# Designing a minibinder for 6-carboxy-5,6,7,8-tetrahydropterin synthase

A tyrosine near the start of the target chain offered a binder two things at once: a backbone for strand pairing and a ring for packing. The target was 6-carboxy-5,6,7,8-tetrahydropterin synthase from Eubacteriales, and the binder had 78 residues.

Target sequence: MIDYYKCQYHFNASHSFDGNKEQAHSHTFTMILYIRNYSGRDMDFKRLDRMIEIFLGRYEGMYLNELPCFAGNASIEAIGDYFYEQLKIKLSELNAELMQLDIGDTPLGVYQVCDRILLPTVNEKRSRENLEAILFYKKQMPDQKK

Starting binder: ELEFEVDVEEEEDEDERRITIIVRVLNKLDDEDDEEELVLLLLQATNLEDGVPVFIRKDDDDDDDGGPQFKVILYYKN

Predicted complex (target, then binder):
């Protein structure tokens, strides 16, 4: 039994473009995790949520530029790359794989990180209808690979 | 080429509505990387409701010569 999950989390922090704390801006960051559970058991979502919340708690309310992990660069890309590597390790301890991480400080600015080439993230409201349209479209195309 | 069969099941009680989209891949996937790319496509095409995870369960069908079957499970509150 292999299960896959898309989970969303939020945290609040500030960062600055130029490293000047007086120019820092606070954001609510949205993080989406795409997880493969290969443990052979149902995911314990209470344990997962607790682990993620403890992890994010290290950054909650912080000025990220001051943290050693973001020395010199607390851009959304730097945050995303660092969180991806750290959470890969933590999820592997739960016998799960982090397939992709999305992180954004605005609804329109989402940074995605993974080890594979991926399709763009879909931000539309009716994912069921979009999924059906995608699969229906692909079924009608002759000799289509992925 | 990839070929799919898609079915949709819906269950509703007084507090919640569950939609299960059953995606049967008719081809064999030769590579774990191809499977992961397909799963990510399915997850990315799915909108999140706030605080509600999207589930996909891979289920090998009883048919030994076919590809995998995925159940995409969406929960909505009434």
């Amino acid at each position: 039994m292999i299960d896959y999950y898309k989970c969303q989390y939020h945290f609040n922090a500030s960062h600055s473009f130029d490293g000047n704390k007086e120019q820092a801006h606070s954001h609510t960051f949205t993080m989406i995790l795409y997880i493969r559970n290969y443990s052979g058991r149902d995911m314990d979502f209470k344990r997962l949520d607790r682990m993620i919340e403890i992890f994010l708690g290290r950054y909650e309310g912080m000025y990220l530029n001051e943290l050693p992990c973001f020395a010199g660069n607390a851009s959304i890309e730097a945050i995303g790359d660092y969180f991806y590597e750290q959470l890969k390790i933590k999820l592997s301890e739960l016998n799960a794989e982090l397939m992709q991480l999305d992180i954004g400080d605005t609804p329109l600015g989402v940074y995605q990180v993974c080890d594979r080439i991926l399709l763009p993230t879909v931000n539309e409201k009716r994912s069921r209808e979009n999924l059906e349209a995608i699969l229906f479209y692909k079924k009608q195309m002759p000799d289509q690979k992925k | 080429e990839l070929e799919f069969e898609v079915d949709v099941e819906e269950e509703e009680d007084e507090d919640e509505r569950r939609i299960t989209i059953i995606v049967r891949v008719l081809n064999k996937l030769d590579d774990e990387d191809d499977e992961e790319e397909l799963v990510l496509l399915l997850l990315q095409a799915t909108n999140l409701e706030d605080g509600v995870p999207v589930f996909i369960r891979k289920d090998d069908d009883d048919d030994d010569d076919g590809g995998p079957q995925f159940k995409v499970i969406l929960y909505y509150k009434n």

Initially, Val54 and Ile56 in the binder's third strand paired with the backbone of target Lys6 and of that tyrosine, Tyr4. The binder's helix lay against target Tyr4, Tyr34, Met99, Leu131 and Leu135. Every structure and outcome here came from a prediction model, and nothing was measured in a laboratory.

## 1. p.Phe4Leu, p.Ile19Tyr and p.Leu42Phe

This variant was predicted to bind more weakly than the start. Binder Leu42, in the helix, had rested on target Leu131 and Leu135, while strand residues 4 and 19 had no steady partners. Phenylalanine may have been too bulky at 42, but the model could not place the variant reliably.

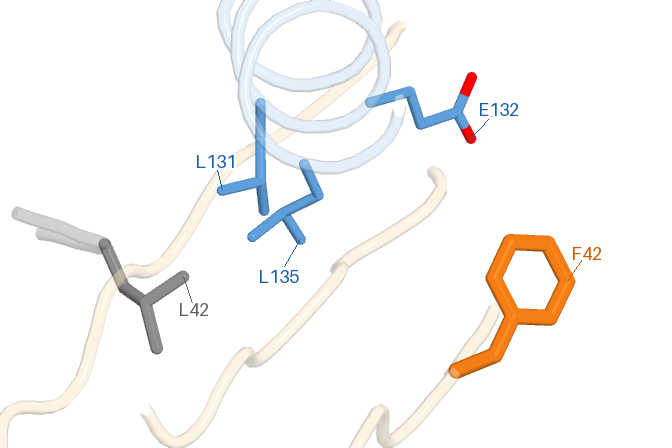
The p.Leu42Phe replacement is laid onto the earlier pose, with the old side chain gray, the new one orange, and target Leu131, Glu132 and Leu135 blue. Here and below, any dashes link polar atoms that lie close in one sampled model; the description keeps to bonds found in a majority of the models.

## 2. p.Glu32Pro, p.Leu41Ala and p.Leu43Gly

These helix replacements weakened predicted binding and left the pose uncertain. Only Leu43 had steadily engaged the target, at Tyr5, Lys6 and Tyr34. Glycine removed that side chain, and both glycine and proline can destabilize helices, so packing or folding may have suffered.

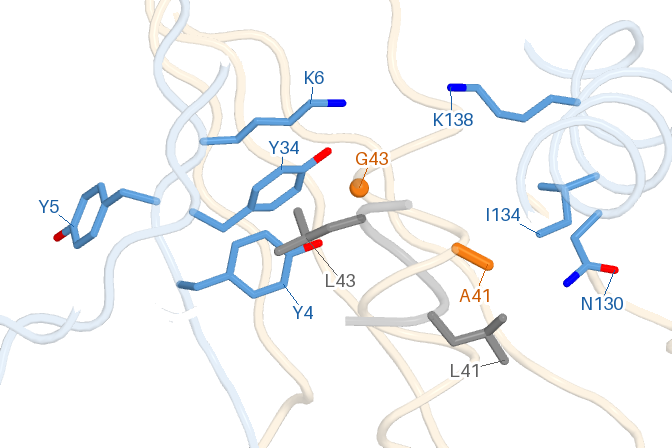
Replacements p.Leu43Gly and p.Leu41Ala appear with target residues including Tyr5, Lys6 and Tyr34.

## 3. p.Asn47Asp and p.Ile56Val

This variant was predicted to bind more tightly and became the best design so far. Val56 kept the backbone bond to target Tyr4 but no longer packed against it, and loop residue Asp47 grazed target Lys139. The binder shifted, bringing its Val8 onto target Lys138 and its Gln44 into a hydrogen bond with target Arg128. The shift may explain the gain, though neither replacement was tested alone.

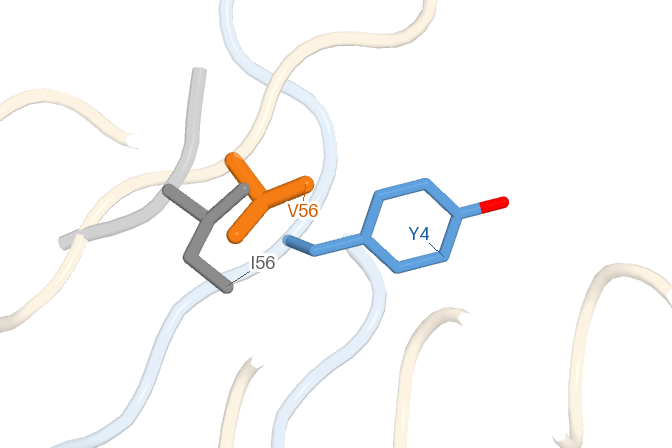
The p.Ile56Val replacement is shown beside target Tyr4.

## 4. p.Val6Ala and p.Pro53Lys

Predicted binding was far weaker with this pair. Val6, in the first strand, had packed against target Ile134, and loop residue Pro53 had brushed target Lys6, Cys7 and Phe45. No dependable pose emerged; lost hydrophobic contact and a looser loop were both plausible causes.

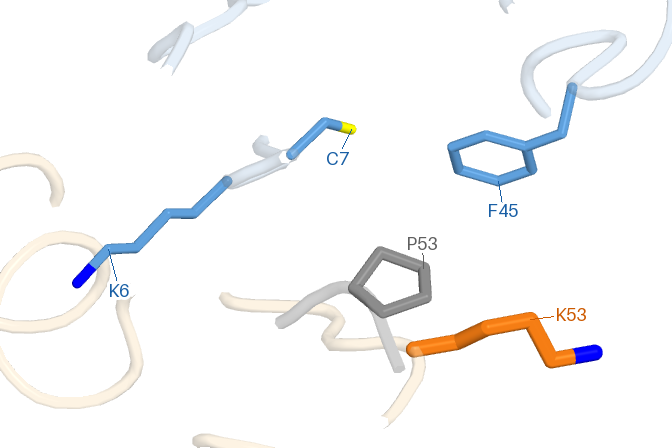
Laid onto the earlier pose, p.Pro53Lys appears with target Lys6, Cys7 and Phe45.

## 5. p.Pro53Glu

This single replacement made the design less likely to bind, by the model, and its placement became uncertain. Since Pro53 had touched the target only lightly, its value may have lain in stiffening the loop before the pairing strand. Glutamate may also have been repelled by target Asp49.

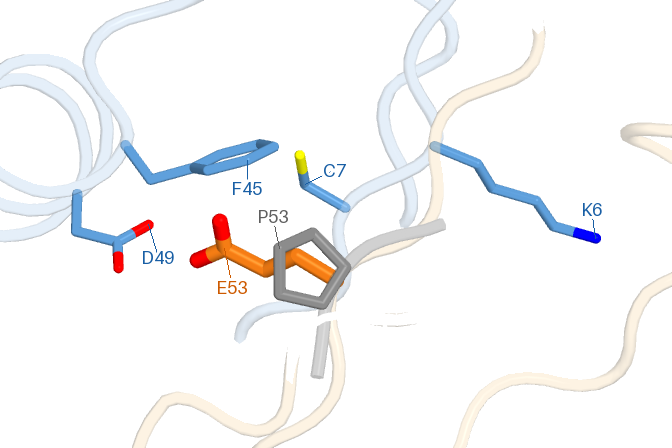
The p.Pro53Glu replacement is drawn with target Lys6, Cys7, Phe45 and Asp49.

## 6. p.Glu36Arg and p.Leu41Val

The variant was predicted to bind far more weakly. In the binder's helix, Glu36 had formed salt bridges with target Arg36 and Arg116, and Leu41 had leaned on target Arg128. Reversing the charge probably turned attraction into repulsion, although there was no reliable pose to check and valine may have contributed.

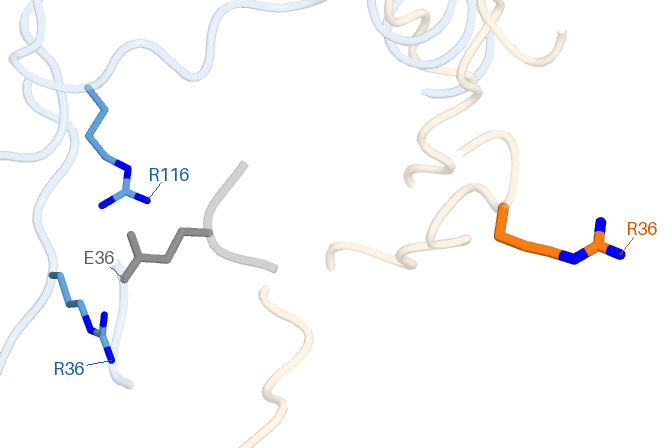
On the earlier pose, p.Glu36Arg is overlaid near target Arg36 and Arg116.

## 7. p.Leu40Ser and p.Leu41Met

Replacing these helix neighbours made predicted binding much weaker. Leu40 had covered target Tyr34, and Leu41 had met target Arg128. Small, polar serine is a poor substitute for leucine against a ring, but the model found no convincing arrangement, and the two effects were not separated.

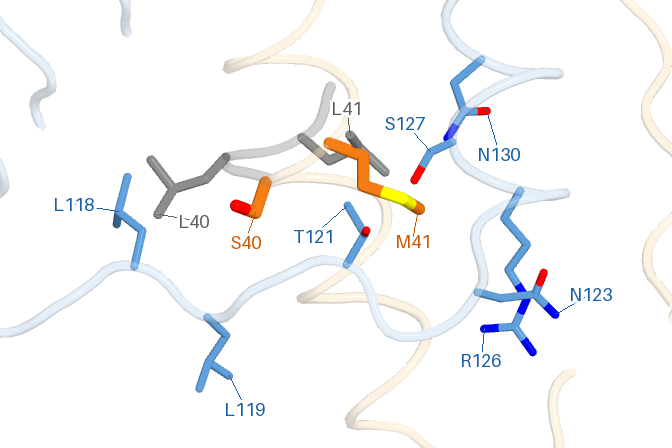
Replacements p.Leu41Met and p.Leu40Ser appear with target residues including Leu118, Thr121 and Ser127.

## 8. p.Glu49Ser and p.Val54Glu

By the model, this variant was far less likely to bind. Loop residue Glu49 had only skimmed target Lys139, whereas Val54 had paired with target Lys6. Glutamate favors strands less than valine does, which may explain why the binder no longer had a well-defined position.

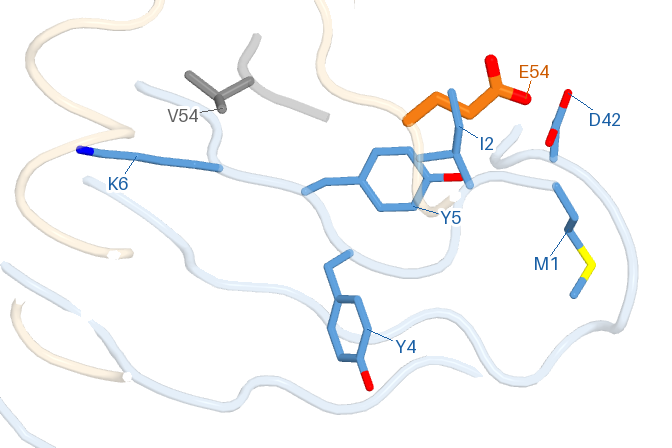
The p.Val54Glu replacement is laid onto the earlier pose near target Tyr4, Tyr5 and Lys6.

## 9. p.Phe4Ala and p.Glu37Tyr

Predicted binding fell steeply with these replacements, and no trustworthy pose remained. Binder Phe4 had touched target Ser127, while helix residue Glu37 had sat near the similarly charged target Glu124. Any relief of that repulsion may have been outweighed by losing a large side chain from the first strand.

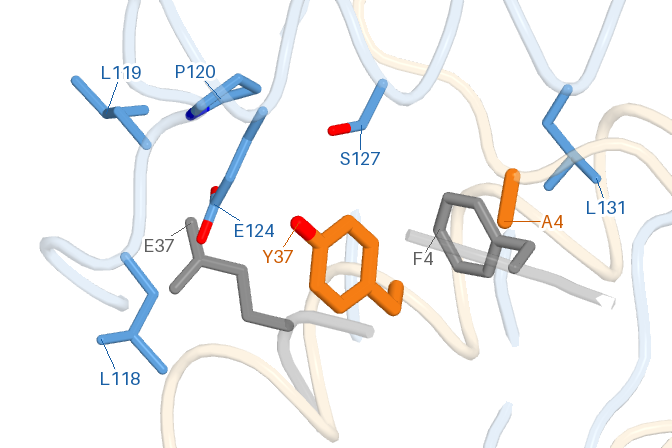
Overlaid on the earlier pose, p.Glu37Tyr and p.Phe4Ala appear near target Leu118, Pro120, Glu124 and Ser127.

## 10. p.Leu43Phe and p.Val56Ala

This pair was predicted to bind much more weakly. Leu43 had fitted among target Tyr5, Lys6 and Tyr34, and Val56 had paired with target Tyr4. A rigid ring might have crowded the first site and alanine loosened the strand, but the modelled complex was too uncertain to tell.

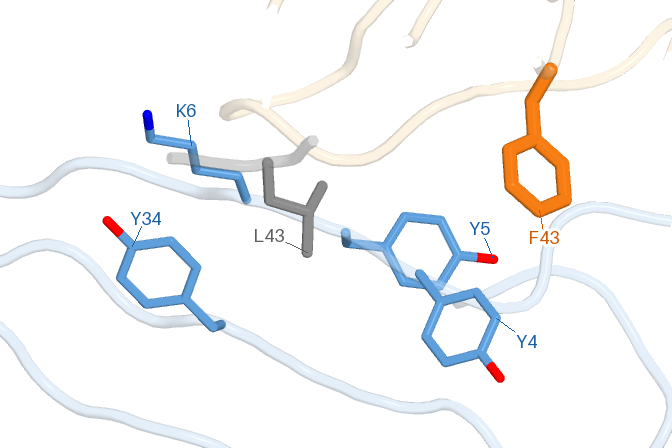
The p.Leu43Phe replacement is superimposed on the earlier pose among target Tyr4, Tyr5, Lys6 and Tyr34.

## 11. p.Phe55Lys

Predicted binding was far stronger, and this variant became the best design so far. In the pairing strand, Phe55 had lain against target Tyr5 and Phe45. Lysine kept the Tyr5 contact, reached target Asp3 and formed a salt bridge with target Asp42. Its long carbon chain and positive tip apparently suited this partly aromatic, partly acidic patch.

Elsewhere, binder Glu1, Glu10 and Glu36 gained contacts with target Asn130, Pro142 and Tyr4, respectively. Glu36 lost its bridge to target Arg36, and binder Leu40 and Gln44 left target Tyr34.

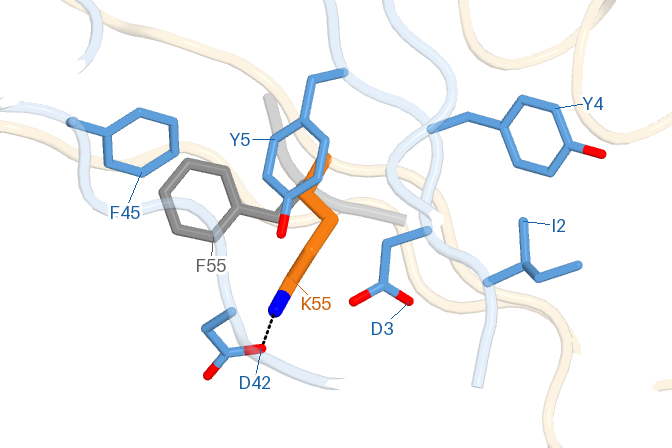
The p.Phe55Lys replacement is shown with target Asp3, Tyr5, Asp42 and Phe45.

## 12. p.Leu40Met and p.Pro53Tyr

Predicted binding was about the same, so neither replacement was kept. Leu40 had contacted target Tyr4 and Met99; methionine reached target Tyr34, Met99, Gln100 and Leu118. Tyr53 retained target Phe45 and added target Cys7 and a hydrogen bond to Asp49. Losses in the binder's loop, between Glu49 and target Lys139 and between Asp50 and target His10, may have offset these gains.

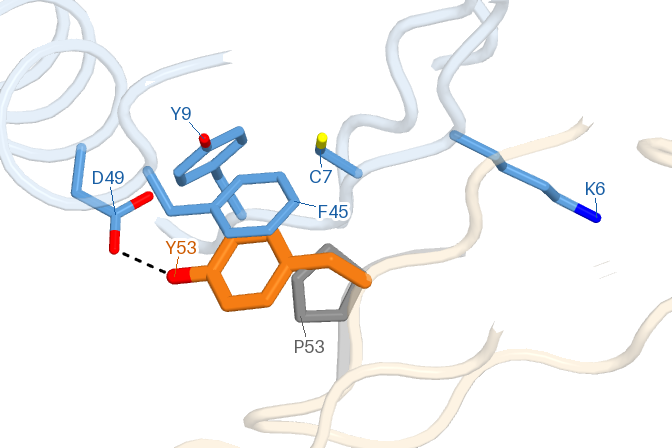
The p.Pro53Tyr replacement appears with target Cys7, Phe45 and Asp49.

## 13. p.Val39Ile

This helix replacement left predicted binding essentially unchanged and was not adopted. Isoleucine sat against target Tyr4 as valine had, so its extra carbon apparently added little. Binder Arg57 lost a salt bridge to target Asp42.

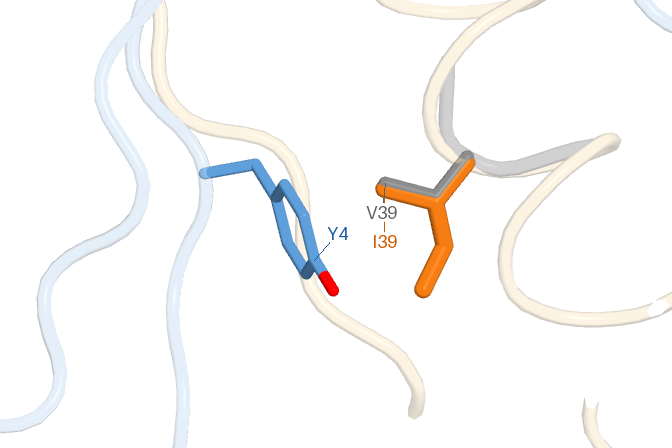
The p.Val39Ile replacement is drawn beside target Tyr4.

## 14. p.Val39Ile and p.Leu48Val

Together these strengthened predicted binding, and both were carried forward. Ile39 stayed on target Tyr4, and loop residue Val48 met target Lys6, Cys7, Gln8 and Ile32, as leucine had. Binder Arg57 moved off target Met1. Because p.Val39Ile alone had been neutral, the gain pointed to Val48, by itself or with Ile39. The contacts did not explain it.

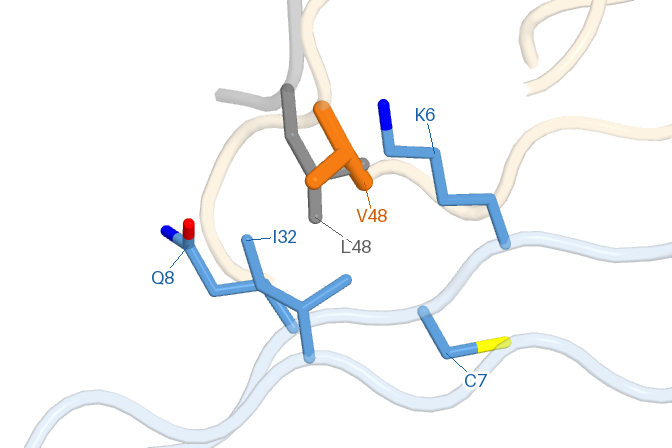
The p.Leu48Val replacement sits among target Lys6, Cys7, Gln8 and Ile32.

## 15. p.Glu10Asp and p.Pro53Glu

This variant was predicted to bind more weakly. Strand residue Asp10 kept contact with target Pro142 and avoided the negative charge of target Asp143. Glu53 touched target Cys7 and Phe45 but lay near target Asp49, while binder Glu49 lost its bridge to target Lys139. Together with variant 5, this suggested that an acid suited position 53 poorly.

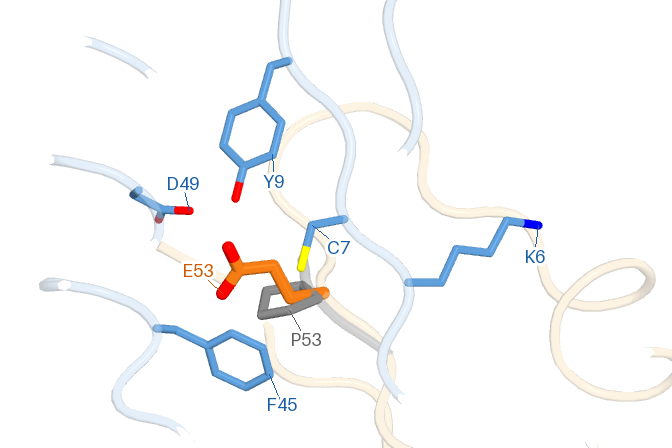
The p.Pro53Glu replacement is shown near target Cys7, Phe45 and Asp49.

## 16. p.Glu37Tyr, p.Leu40Met and p.Gln44Lys

With these helix replacements the variant was predicted to bind more tightly, and it became the best design so far. Glu37 had lacked a steady partner, whereas tyrosine packed against target Leu118, Pro120 and Glu124, hydrogen-bonding to the last. Met40 kept target Tyr4 and Met99 and added Tyr34 and Leu118. Lys44 exchanged a backbone bond to target Lys6 for contact with target Tyr34 and a hydrogen bond to Gln100. Binder Asp34 also bonded to the backbone of target Thr121.

Broader coverage by the helix probably helped, but no single replacement could be credited. Context mattered too, since Tyr37 and Met40 had each appeared in a discarded variant.

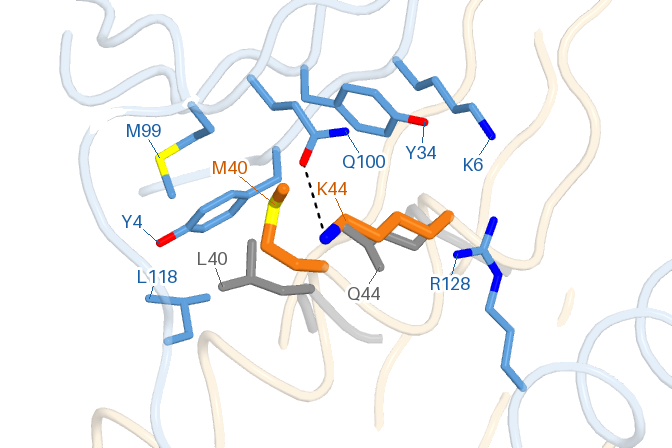
Replacements p.Gln44Lys and p.Leu40Met appear with target Tyr4, Tyr34, Met99, Gln100 and Leu118.

## 17. p.Glu36Ala and p.Tyr75Trp

Predicted binding became far weaker. Ala36 lost the salt bridges to target Arg36 and Arg116 and the hydrogen bond to target Tyr4. In the fourth strand, Tyr75 had packed against target Phe45, which tryptophan merely brushed. As in variant 6, losing Glu36 was a likely cause, though it was never replaced alone.

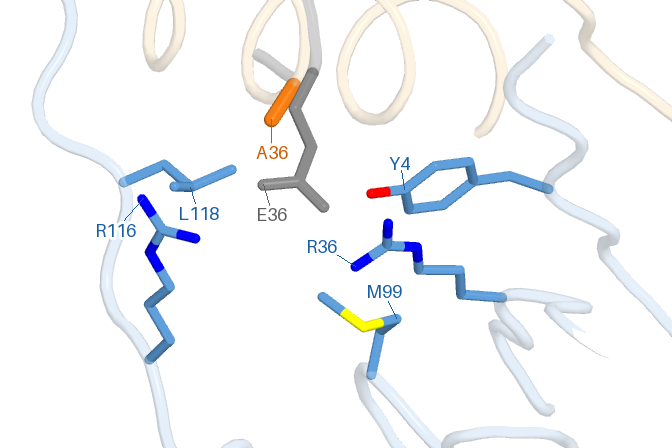
The p.Glu36Ala replacement is drawn with target Tyr4, Arg36, Arg116 and Leu118.

## 18. p.Leu2Phe and p.Tyr76Lys

The model rated this variant much less likely to bind. Near the binder's amino terminus, Leu2 had rested on target Val122, while phenylalanine met target Glu124 and Ser127. Strand residue 76 lost its faint contact with target Lys139. Binder Ile21 also left Lys139 and Glu10 left target Pro142, suggesting a disturbance across the binder's sheet.

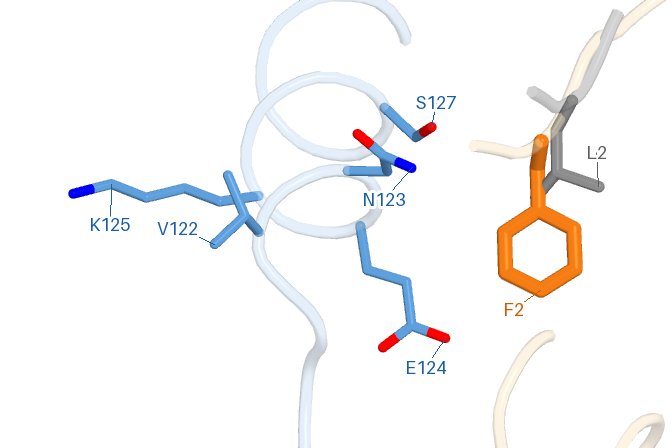
The p.Leu2Phe replacement appears with target Val122, Glu124 and Ser127.

## 19. p.Ile19Glu and p.Tyr37Ile

This pair was predicted to bind far more weakly and could not be placed with confidence. Ile19, in the second strand, had packed against target Lys139, and Tyr37 against target Leu118, Pro120 and Glu124. Losing the tyrosine's ring and hydroxyl, or putting a charge at a hydrophobic position, could each have been responsible.

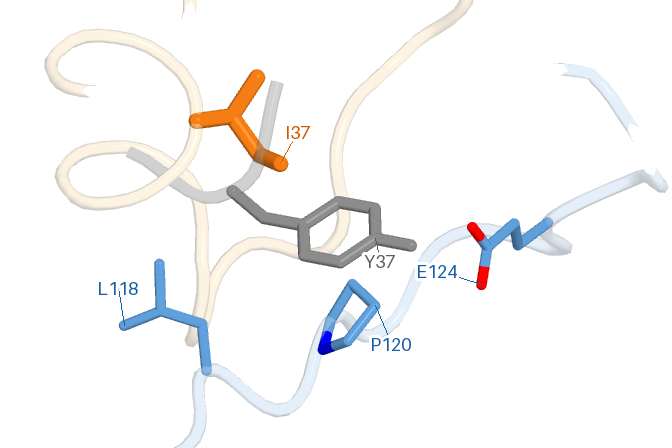
Laid onto the earlier pose, p.Tyr37Ile appears with target Leu118, Pro120 and Glu124.

## What the target wanted from a binder

Variant 16 was the best overall, with a confidently modelled interface and far stronger predicted binding than the start. It carried p.Glu37Tyr, p.Val39Ile, p.Leu40Met, p.Gln44Lys, p.Asn47Asp, p.Leu48Val, p.Phe55Lys and p.Ile56Val.

Final binder: ELEFEVDVEEEEDEDERRITIIVRVLNKLDDEDDEEYLIMLLLKATDVEDGVPVKVRKDDDDDDDGGPQFKVILYYKN

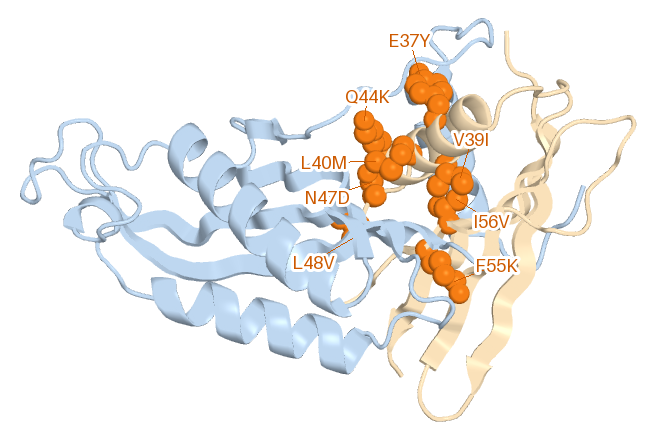
The final complex shows the target in pale blue and the binder in pale orange, with side chains that differ from the start as orange spheres.

The predictions favored a binder strand paired with target Tyr4 and Lys6, with strand-forming valines at 54 and 56. Between them, lysine at 55 faced target Asp3 and Asp42 and gave the clearest gain from a single replacement.

Along the helix, they favored an acid at 36 for target Arg36 and Arg116, tyrosine at 37, hydrophobic side chains from 39 to 43, and a hydrogen-bonding residue at 44. Valine suited loop position 48, and hydrophobic residues at 4, 6, 19 and 21 met the target helix from Leu131 to Lys139. Most of these preferences rested on combined replacements and were therefore less certain.

The predictions disfavored glutamate at 53, near target Asp49. They also went against variants that removed the acid at 36, put glycine or phenylalanine at 43, placed poorer strand formers at 54 or 56, or cut positions 4 or 6 down to alanine.